A glutamate on an alpha helix, one turn from a lysine, marks this site on S-adenosylmethionine decarboxylase from Flavobacteriaceae. Beyond the helix, a short loop leads into a beta strand bearing valine and phenylalanine. The binder is a 120-residue nanobody. All structures and outcomes here come from computer prediction, and none from an experiment.

Target sequence: MKKNNEKYIALKAEMFHFDTWLSTTNTDQLKHELETLLIDSGFNIVNFIEHNFPIKGYTAVWLLAESHLAIHTFPDQEKTYLQISSCNENKLAVLKQKIKIT

Starting nanobody: QVQLQESGGGLVQPGGSLRLSCAASGSIYIIFNMGWYRQAPGKQREQVATIFGNGQTEYADSVKGRFTISRDNAKNTVYLQMNSLKPEDTAVYYCNALARLKSGSTENSWGQGTQVTVSS

Backbone model:
């Protein structure tokens, strides 16, 4: 006797990731260039938060529709860590091709 | 500072149309998004429509197919074309903008509101 088994459909979070190091720690440059990059890559900026940690660096996060971009500066090492996760693989691919800030 | 100047509200019959405008001025570097919210008496302010820097749009379900948001980038102005208006659309409509200022600050700005009344 054949029975139809209840099938559990596993939900998969389809999140794509990109991270890189930038050589600038200039926060005005970072904000202006990354915001232009996000818009030109087709992302929708919904909100923005930032914080300066005295001595330790600067942290900022752009909330995007169903994604985010974050930076963390390390001024003593003259480096900035950038990370972005997104549900939209195509927009992320465009961003990777367009990124010119170093 | 960003200043938002709204216009176009008024009294209209059910089934009628109105067009709201909102002009943003000030030391703006980039507008992340602009849009319209509304608040009826005794209710919370709710999103109506938003247009993002890349031109993509979002709408509340209650207005999809009836309202259209558009933007004139040269003037930092957004428009809300409201068609097939219903009494339930009666509210004060507020323009909102989230922007990066030339100073480097982020500003979330609101207009003073314009009344839309849909009544026979």

Numbering runs sequentially along each chain and follows no antibody scheme. At the start, the nanobody's CDR1 lies against the target's helix (His32, Glu35, Ile39) and reaches Ile45. CDR2 covers the target's loop from Gly42 to Ile45, while CDR3 meets its Lys31, Glu35 and Phe48. Each round mutates the template, meaning the best nanobody so far, and is compared with it.

Round 1 puts tyrosine in place of Phe52 in CDR2 and phenylalanine in place of Leu98 in CDR3. Phe52 lies against the target's Asn44, Ile45 and Val46, whereas Leu98 only grazes Val46 and Asn47. The pair is predicted to bind better and becomes the template. Tyr52 keeps only the Asn44 contact, but Phe98 now rests on Val46 and Asn47. The larger side chain may fill a gap over the strand, though neither mutation is tested alone.

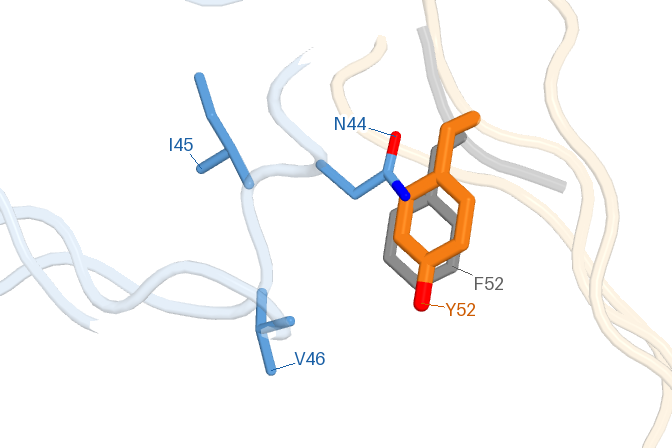
Tyrosine in place of Phe52 near Asn44, Ile45 and Val46, with the old side chain gray, the new one orange and target residues blue. The close-ups each come from a single predicted structure, whose polar contacts are dashed; only those that persist from model to model count as bonds in the text.

Round 2 tries leucine in place of both Phe32, a CDR1 residue touching the target's Glu35 and Ile45, and Tyr52, which touches its Asn44. Predicted affinity is much lower, and the template stands. Both leucines keep those partners, but the binder's Asn54 trades its hold on the target's Gly42 for a hydrogen bond to the Ile39 backbone. Losing the rings may let CDR2 settle differently.

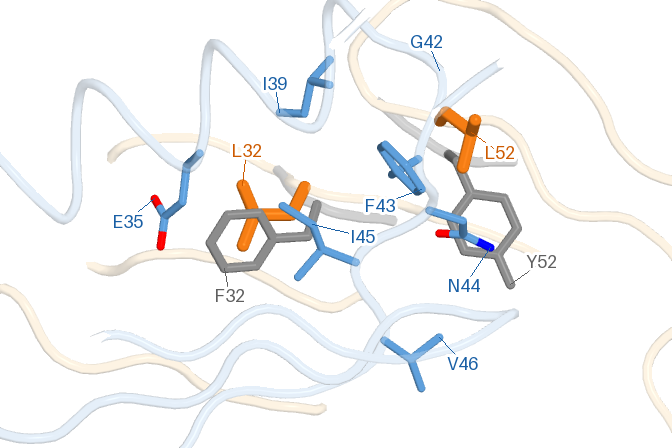
Leucines in place of Phe32 and Tyr52, with the target's Glu35, Ile39 and Gly42 through Val46.

Round 3 takes leucine in place of Phe32 alone, at the same spot against the target's Glu35 and Ile45. This is expected to enhance affinity and is carried forward. Leu32 keeps both contacts. Elsewhere, the binder's Tyr52 gains Ile45, Phe98 gains Phe48 and Gly104 hydrogen-bonds to Lys31, although Ile30 slips off Ile39. A smaller hydrophobic residue perhaps lets the loops seat more closely. The comparison also points to Leu52 as the liability in round 2.

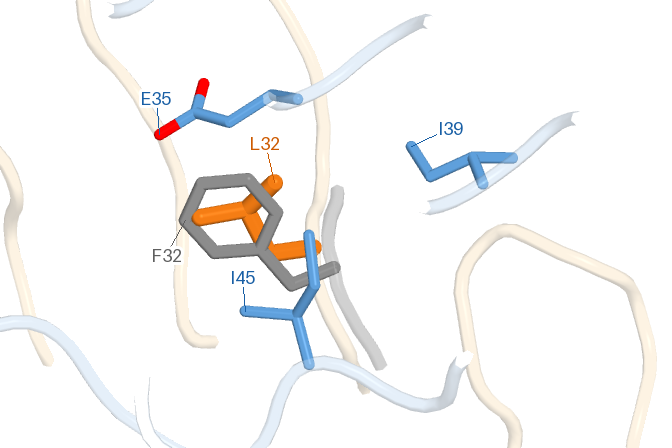
Leucine in place of Phe32, with the target's Glu35, Ile39 and Ile45.

In round 4, arginine goes in place of Ile30, a CDR1 residue that now only brushes the target's Glu35 and Ile39. The mutation is predicted to strengthen binding and joins the template. Arg30 lies along Glu35, forms a salt bridge with it, and hydrogen-bonds to Thr36 and the His32 backbone. Its length and positive, hydrogen-donating tip seem well suited to this polar face of the helix.

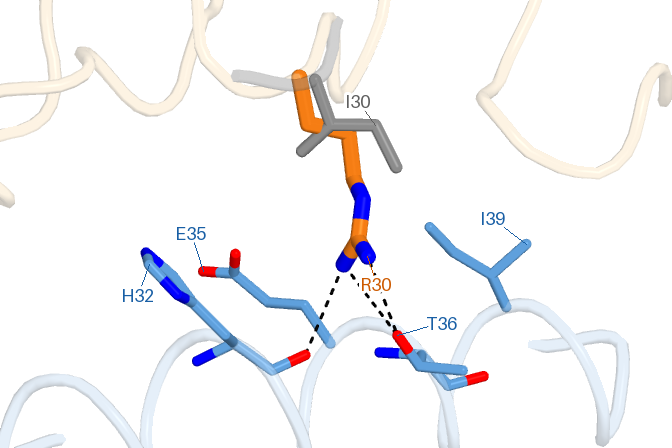
Arginine in place of Ile30, with the target's His32, Glu35, Thr36 and Ile39.

Round 5 sets leucine in place of Asn54 in CDR2. The asparagine touches the target's Ile39 and hydrogen-bonds to Asn44 and the backbone of Gly42 and Phe43. The predicted effect is negative, so Asn54 stays. Leu54 meets Ile39 and Asp40, but its side chain cannot make hydrogen bonds, and the added packing apparently does not repay their loss.

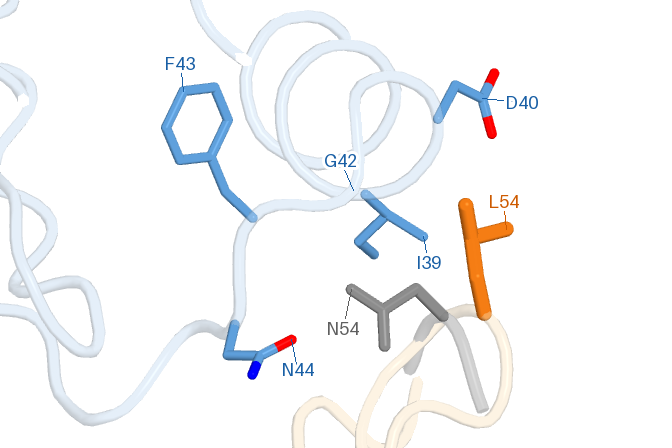
Leucine in place of Asn54, with the target's Ile39, Asp40, Gly42, Phe43 and Asn44.

Round 6 combines arginine in place of Tyr29, which leans from CDR1 onto the target's His32, with asparagine in place of Gln56 in CDR2. The glutamine hydrogen-bonds to the target's Gly42 backbone and to Asn44, which it also lies against. Predicted affinity is about the same, and neither mutation is adopted. Arg29 finds no steady partner, Asn56 holds only Asn44, and the binder's Arg30 loses its salt bridge and its bond to His32 while gaining Ile39. The contacts do not explain why these losses cost so little.

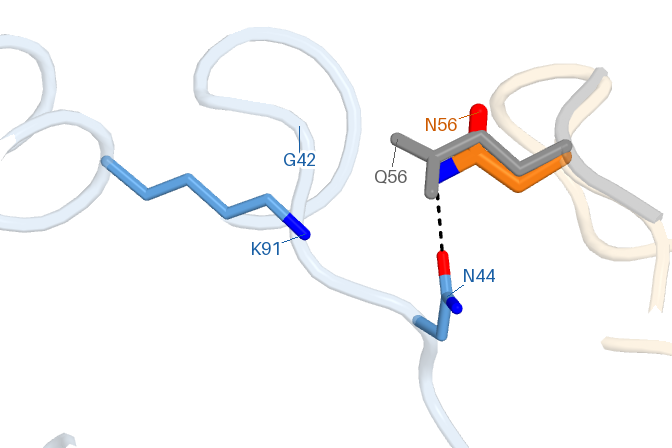
Asparagine in place of Gln56, with the target's Gly42, Asn44 and Lys91.

Round 7 introduces glutamate in place of Arg30, the partner of the target's His32, Glu35 and Thr36, and aspartate in place of Asn54, which bonds to the target's loop. This variant is predicted to bind far worse and is dropped. Glu30 brings negative charge close to Glu35, while Asp54 hardly reaches Ile39, Gly42 or Asn44. Repulsion is plausible, as is aspartate's inability to donate hydrogen bonds to backbone carbonyls, but their shares cannot be separated.

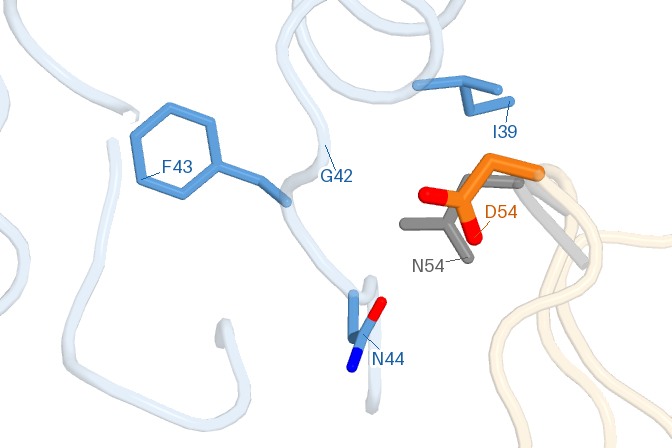
Aspartate in place of Asn54, with the target's Ile39, Gly42, Phe43 and Asn44.

Round 8 has histidine in place of Arg30, which spans the target's His32, Glu35 and Thr36. The mutation is expected to reduce affinity, and arginine remains. His30 retains only a hydrogen bond to Glu35. Shorter and mostly neutral, it probably cannot cover the helix as arginine does.

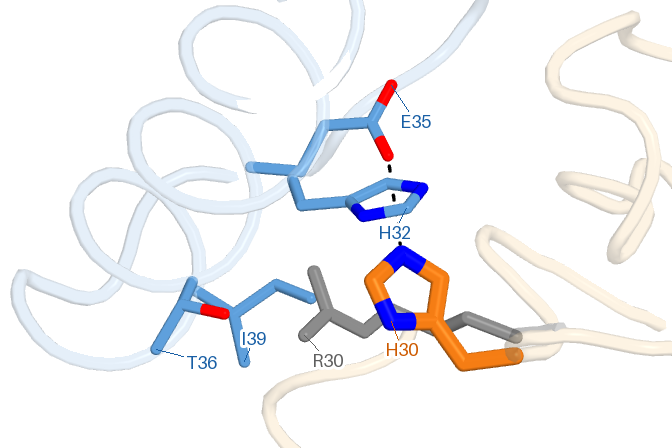
Histidine in place of Arg30, with the target's His32, Glu35, Thr36 and Ile39.

For round 9, threonine goes in place of Gln56, whose partners are the target's Gly42 and Asn44. Predicted binding is essentially unchanged, as is the template. Thr56 makes just the hydrogen bond to Asn44, suggesting that the link to Gly42 adds little.

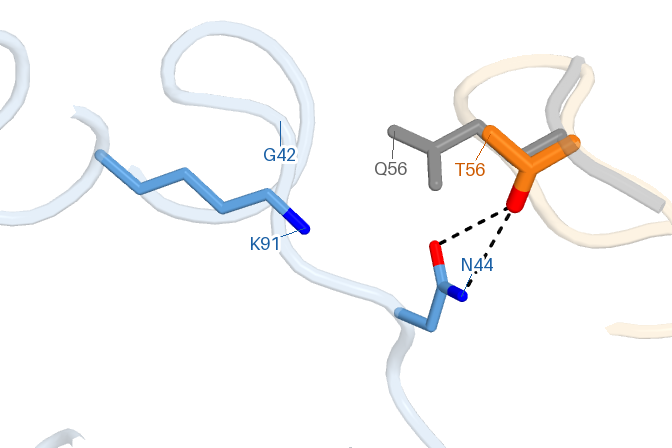
Threonine in place of Gln56, with the target's Gly42, Asn44 and Lys91.

Round 10 puts lysine in place of Leu32, which sits against the target's Glu35 and Ile45. Predicted affinity falls sharply, and Leu32 is kept. No reliable pose emerges, so the new contacts are unknown. Despite the nearby glutamate, a charge may be costly to bury beside Ile45.

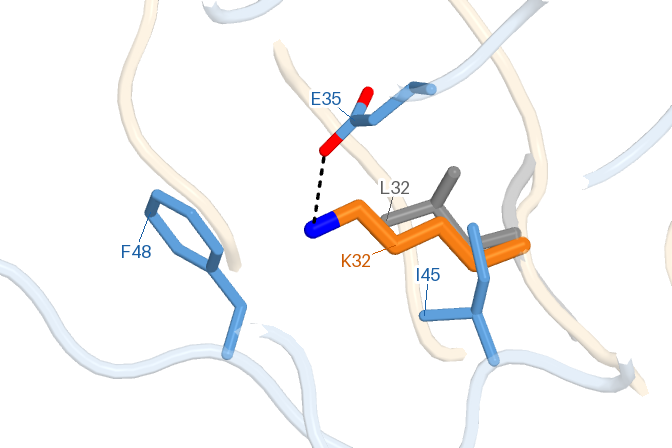
Lysine in place of Leu32, with the target's Glu35, Ile45 and Phe48.

Round 11 returns to the contact with the target's Gly42 and Asn44, using histidine in place of Gln56. The predicted effect is neutral, so glutamine stays. His56 lies against Asn44 and hydrogen-bonds to it, and again the Gly42 bond seems dispensable.

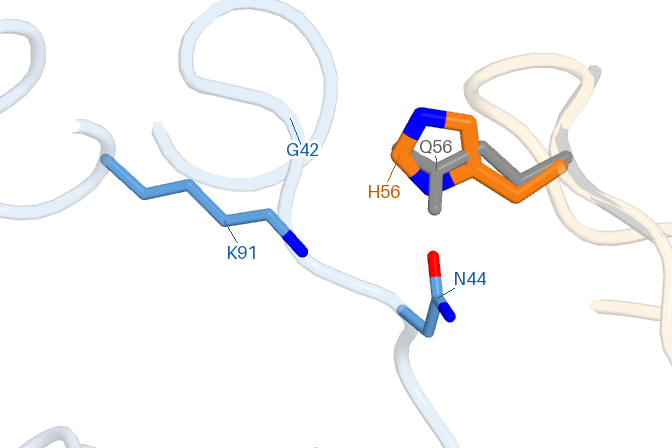
Histidine in place of Gln56, with the target's Gly42, Asn44 and Lys91.

Round 12 pairs threonine in place of Tyr52, which covers the target's Asn44 and Ile45, with isoleucine in place of Thr106, a CDR3 residue touching its Phe48. Together they are predicted to weaken binding greatly and are set aside. Ile106 still meets Phe48, but Thr52 keeps only Asn44. The binder's Asn54 shifts from the Gly42 and Phe43 backbone to that of Ile39, and Arg30 loses its salt bridge. The resemblance to round 2 suggests that a ring at position 52 holds CDR2 in register, although Ile106 may contribute to the loss.

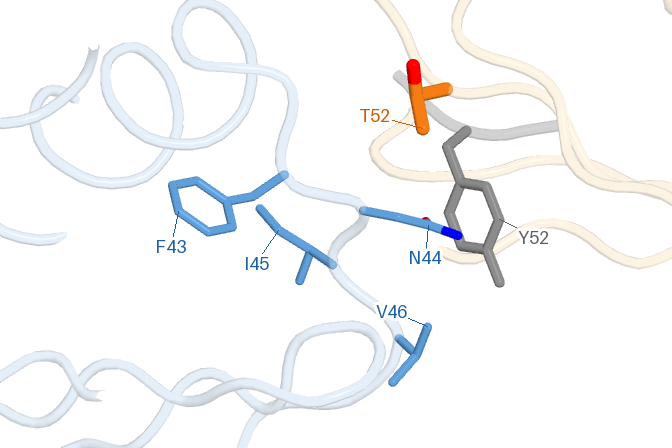
Threonine in place of Tyr52, with the target's Phe43, Asn44, Ile45 and Val46.

Round 13 tests serine in place of Thr106, the neighbor of the target's Phe48. The variant is predicted to bind about as well as the template and does not replace it. Ser106 only skims Phe48, the binder's Asn33 gains a hydrogen bond to the Val46 backbone, and Arg30 loses its salt bridge. These shifts may offset one another, or each may matter little.

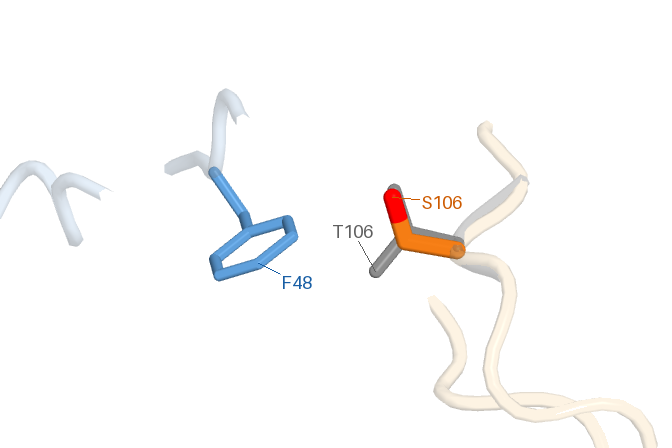
Serine in place of Thr106, with the target's Phe48.

Round 14 brings aspartate in place of Arg100 in CDR3. The arginine forms a salt bridge with the target's Glu35 and lies against Phe48 and the like-charged Lys31. The predicted effect is strongly negative, so Arg100 is retained. Asp100 pairs with Lys31 but sits near Glu35 and no longer reaches Phe48, while the binder's Phe98 loses Val46. Satisfying the lysine apparently cannot make up for opposing the glutamate and giving up packing.

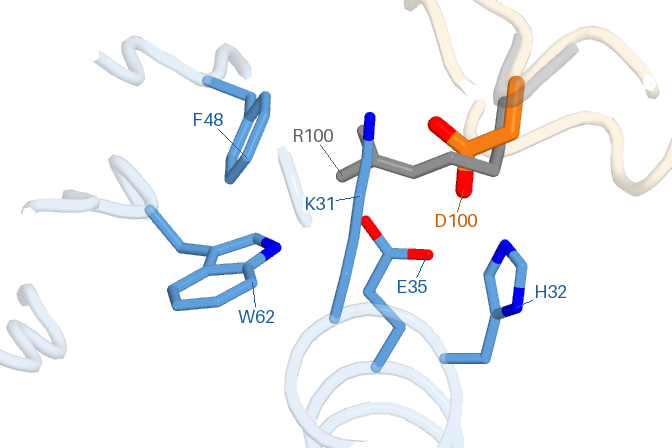
Aspartate in place of Arg100, with the target's Lys31, His32, Glu35, Phe48 and Trp62.

In round 15, tyrosine stands in place of Gln56, the hydrogen-bonding partner of the target's Gly42 and Asn44. Predicted affinity holds level, and the template is unaltered. Tyr56 simply rests on Asn44, so even the hydrogen bond to that residue appears optional.

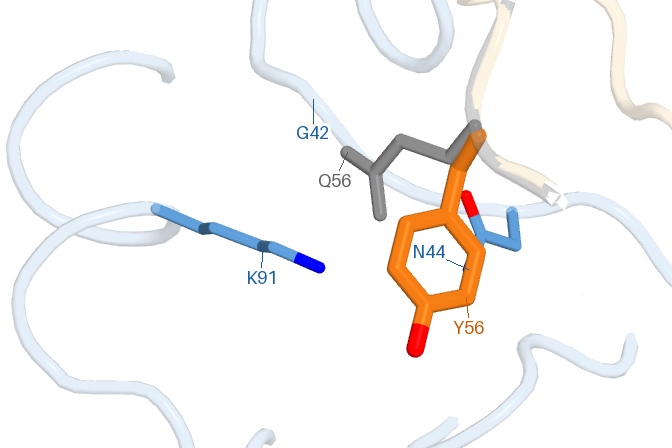
Tyrosine in place of Gln56, with the target's Gly42, Asn44 and Lys91.

Round 16 joins histidine in place of Arg30, at the target's His32, Glu35 and Thr36, with tyrosine in place of Gln56, at its Gly42 and Asn44. The combination is predicted to bind worse and is not kept. Tyr56 again rests on Asn44, while His30 makes only glancing contact with the helix. Given rounds 8 and 15, histidine is the likely cause.

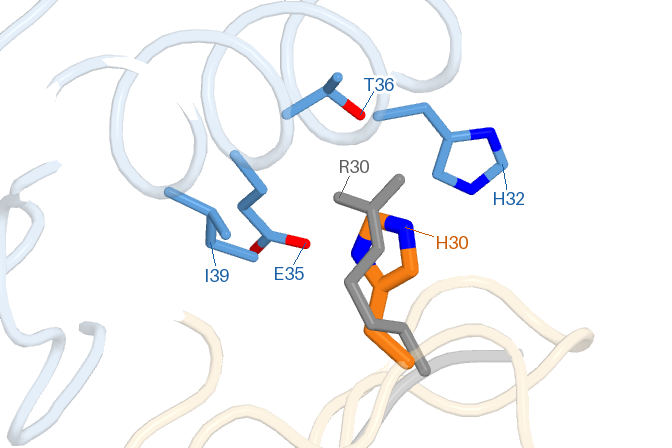
Histidine in place of Arg30, beside the target's His32, Glu35, Thr36 and Ile39.

Round 17 uses leucine in place of Gln56, next to the target's Gly42 and Asn44, and proline in place of Phe98, which covers its Val46, Asn47 and Phe48. A large drop in affinity is expected, and the template carries on. The complex has no dependable pose. Proline is the stronger suspect, since it removes the aromatic surface and could distort the base of CDR3, but neither mutation is isolated.

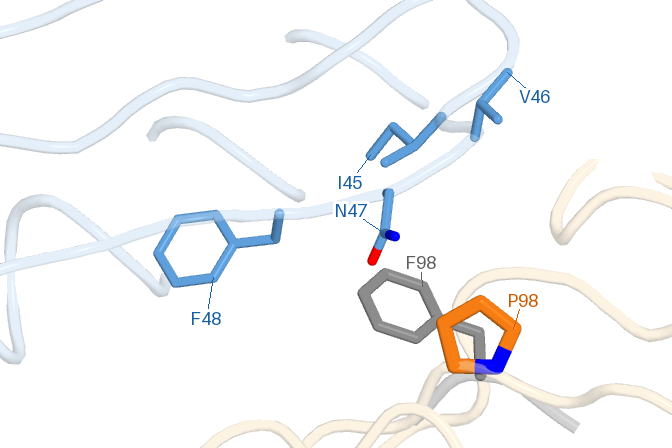
Proline in place of Phe98, with the target's Ile45, Val46, Asn47 and Phe48.

Round 18 puts aspartate in place of Asn33, a CDR1 residue that hydrogen-bonds to the target's Ile45 backbone. The mutation is predicted to weaken binding severely, so Asn33 stays. The pose is too uncertain to read. Aspartate has nearly the same shape, which suggests that the neutral, hydrogen-donating amide is what matters.

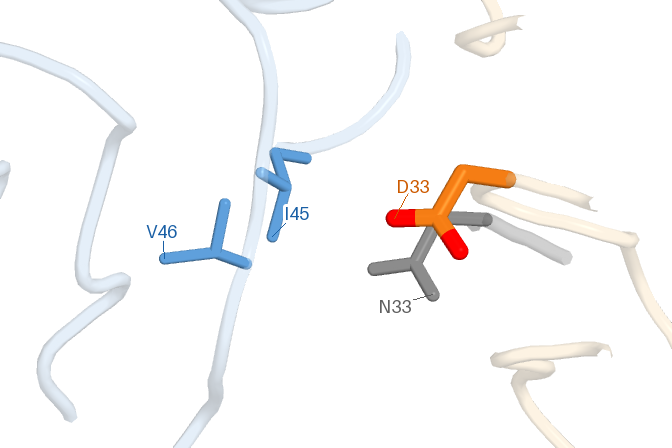
Aspartate in place of Asn33, with the target's Ile45 and Val46.

Round 19 tries phenylalanine in place of Tyr29, which touches the target's His32. Predicted affinity is far lower, and tyrosine is kept. No trustworthy pose is found. Only a hydroxyl is removed, and arginine here was tolerated alongside Asn56 in round 6, so the known contacts do not account for this result.

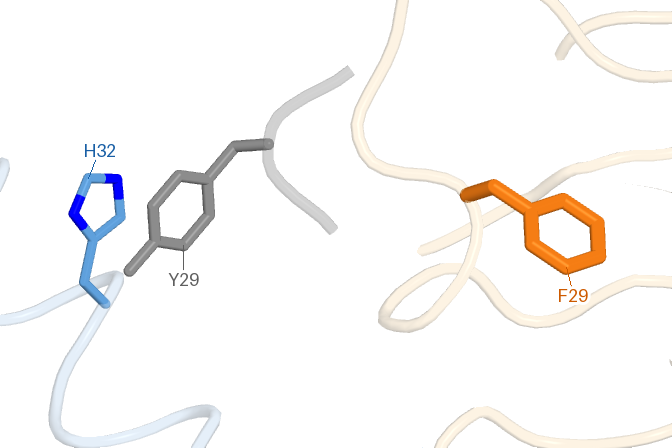
Phenylalanine in place of Tyr29 near the target's His32, with the variant laid onto the earlier design's pose.

The best design overall is the template from round 4, carrying Arg30, Leu32, Tyr52 and Phe98. It is predicted to bind far better than the starting nanobody, and its modelled interface is confident.

Final nanobody: QVQLQESGGGLVQPGGSLRLSCAASGSIYRILNMGWYRQAPGKQREQVATIYGNGQTEYADSVKGRFTISRDNAKNTVYLQMNSLKPEDTAVYYCNAFARLKSGSTENSWGQGTQVTVSS

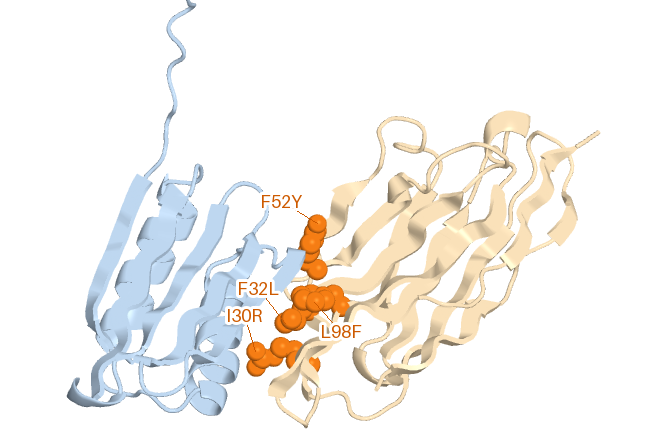
The whole final complex, with the target pale blue, the binder pale orange and side chains that differ from the start as orange spheres.

Along the target's helix, the predictions favor long, positive side chains around Glu35, supplied by the binder's Arg30 and Arg100. Reach and packing probably count alongside charge, since some variants lose the Arg30 salt bridge without a predicted penalty. Over the target's Ile45, they favor a compact hydrophobic residue at binder position 32 and a neutral amide at 33. The target's loop seems best served by an aromatic ring at binder position 52 and asparagine at 54, and its strand by phenylalanine at 98, though the evidence for both rings comes from paired mutations.

Binder position 56 accepts varied side chains, and 106 tolerates serine. The predictions argue against acidic residues at binder positions 33 and 100, and probably at 30 and 54. They also disfavor histidine at 30, lysine at 32, leucine at 54, probably proline at 98 and, for reasons that remain unclear, phenylalanine at 29.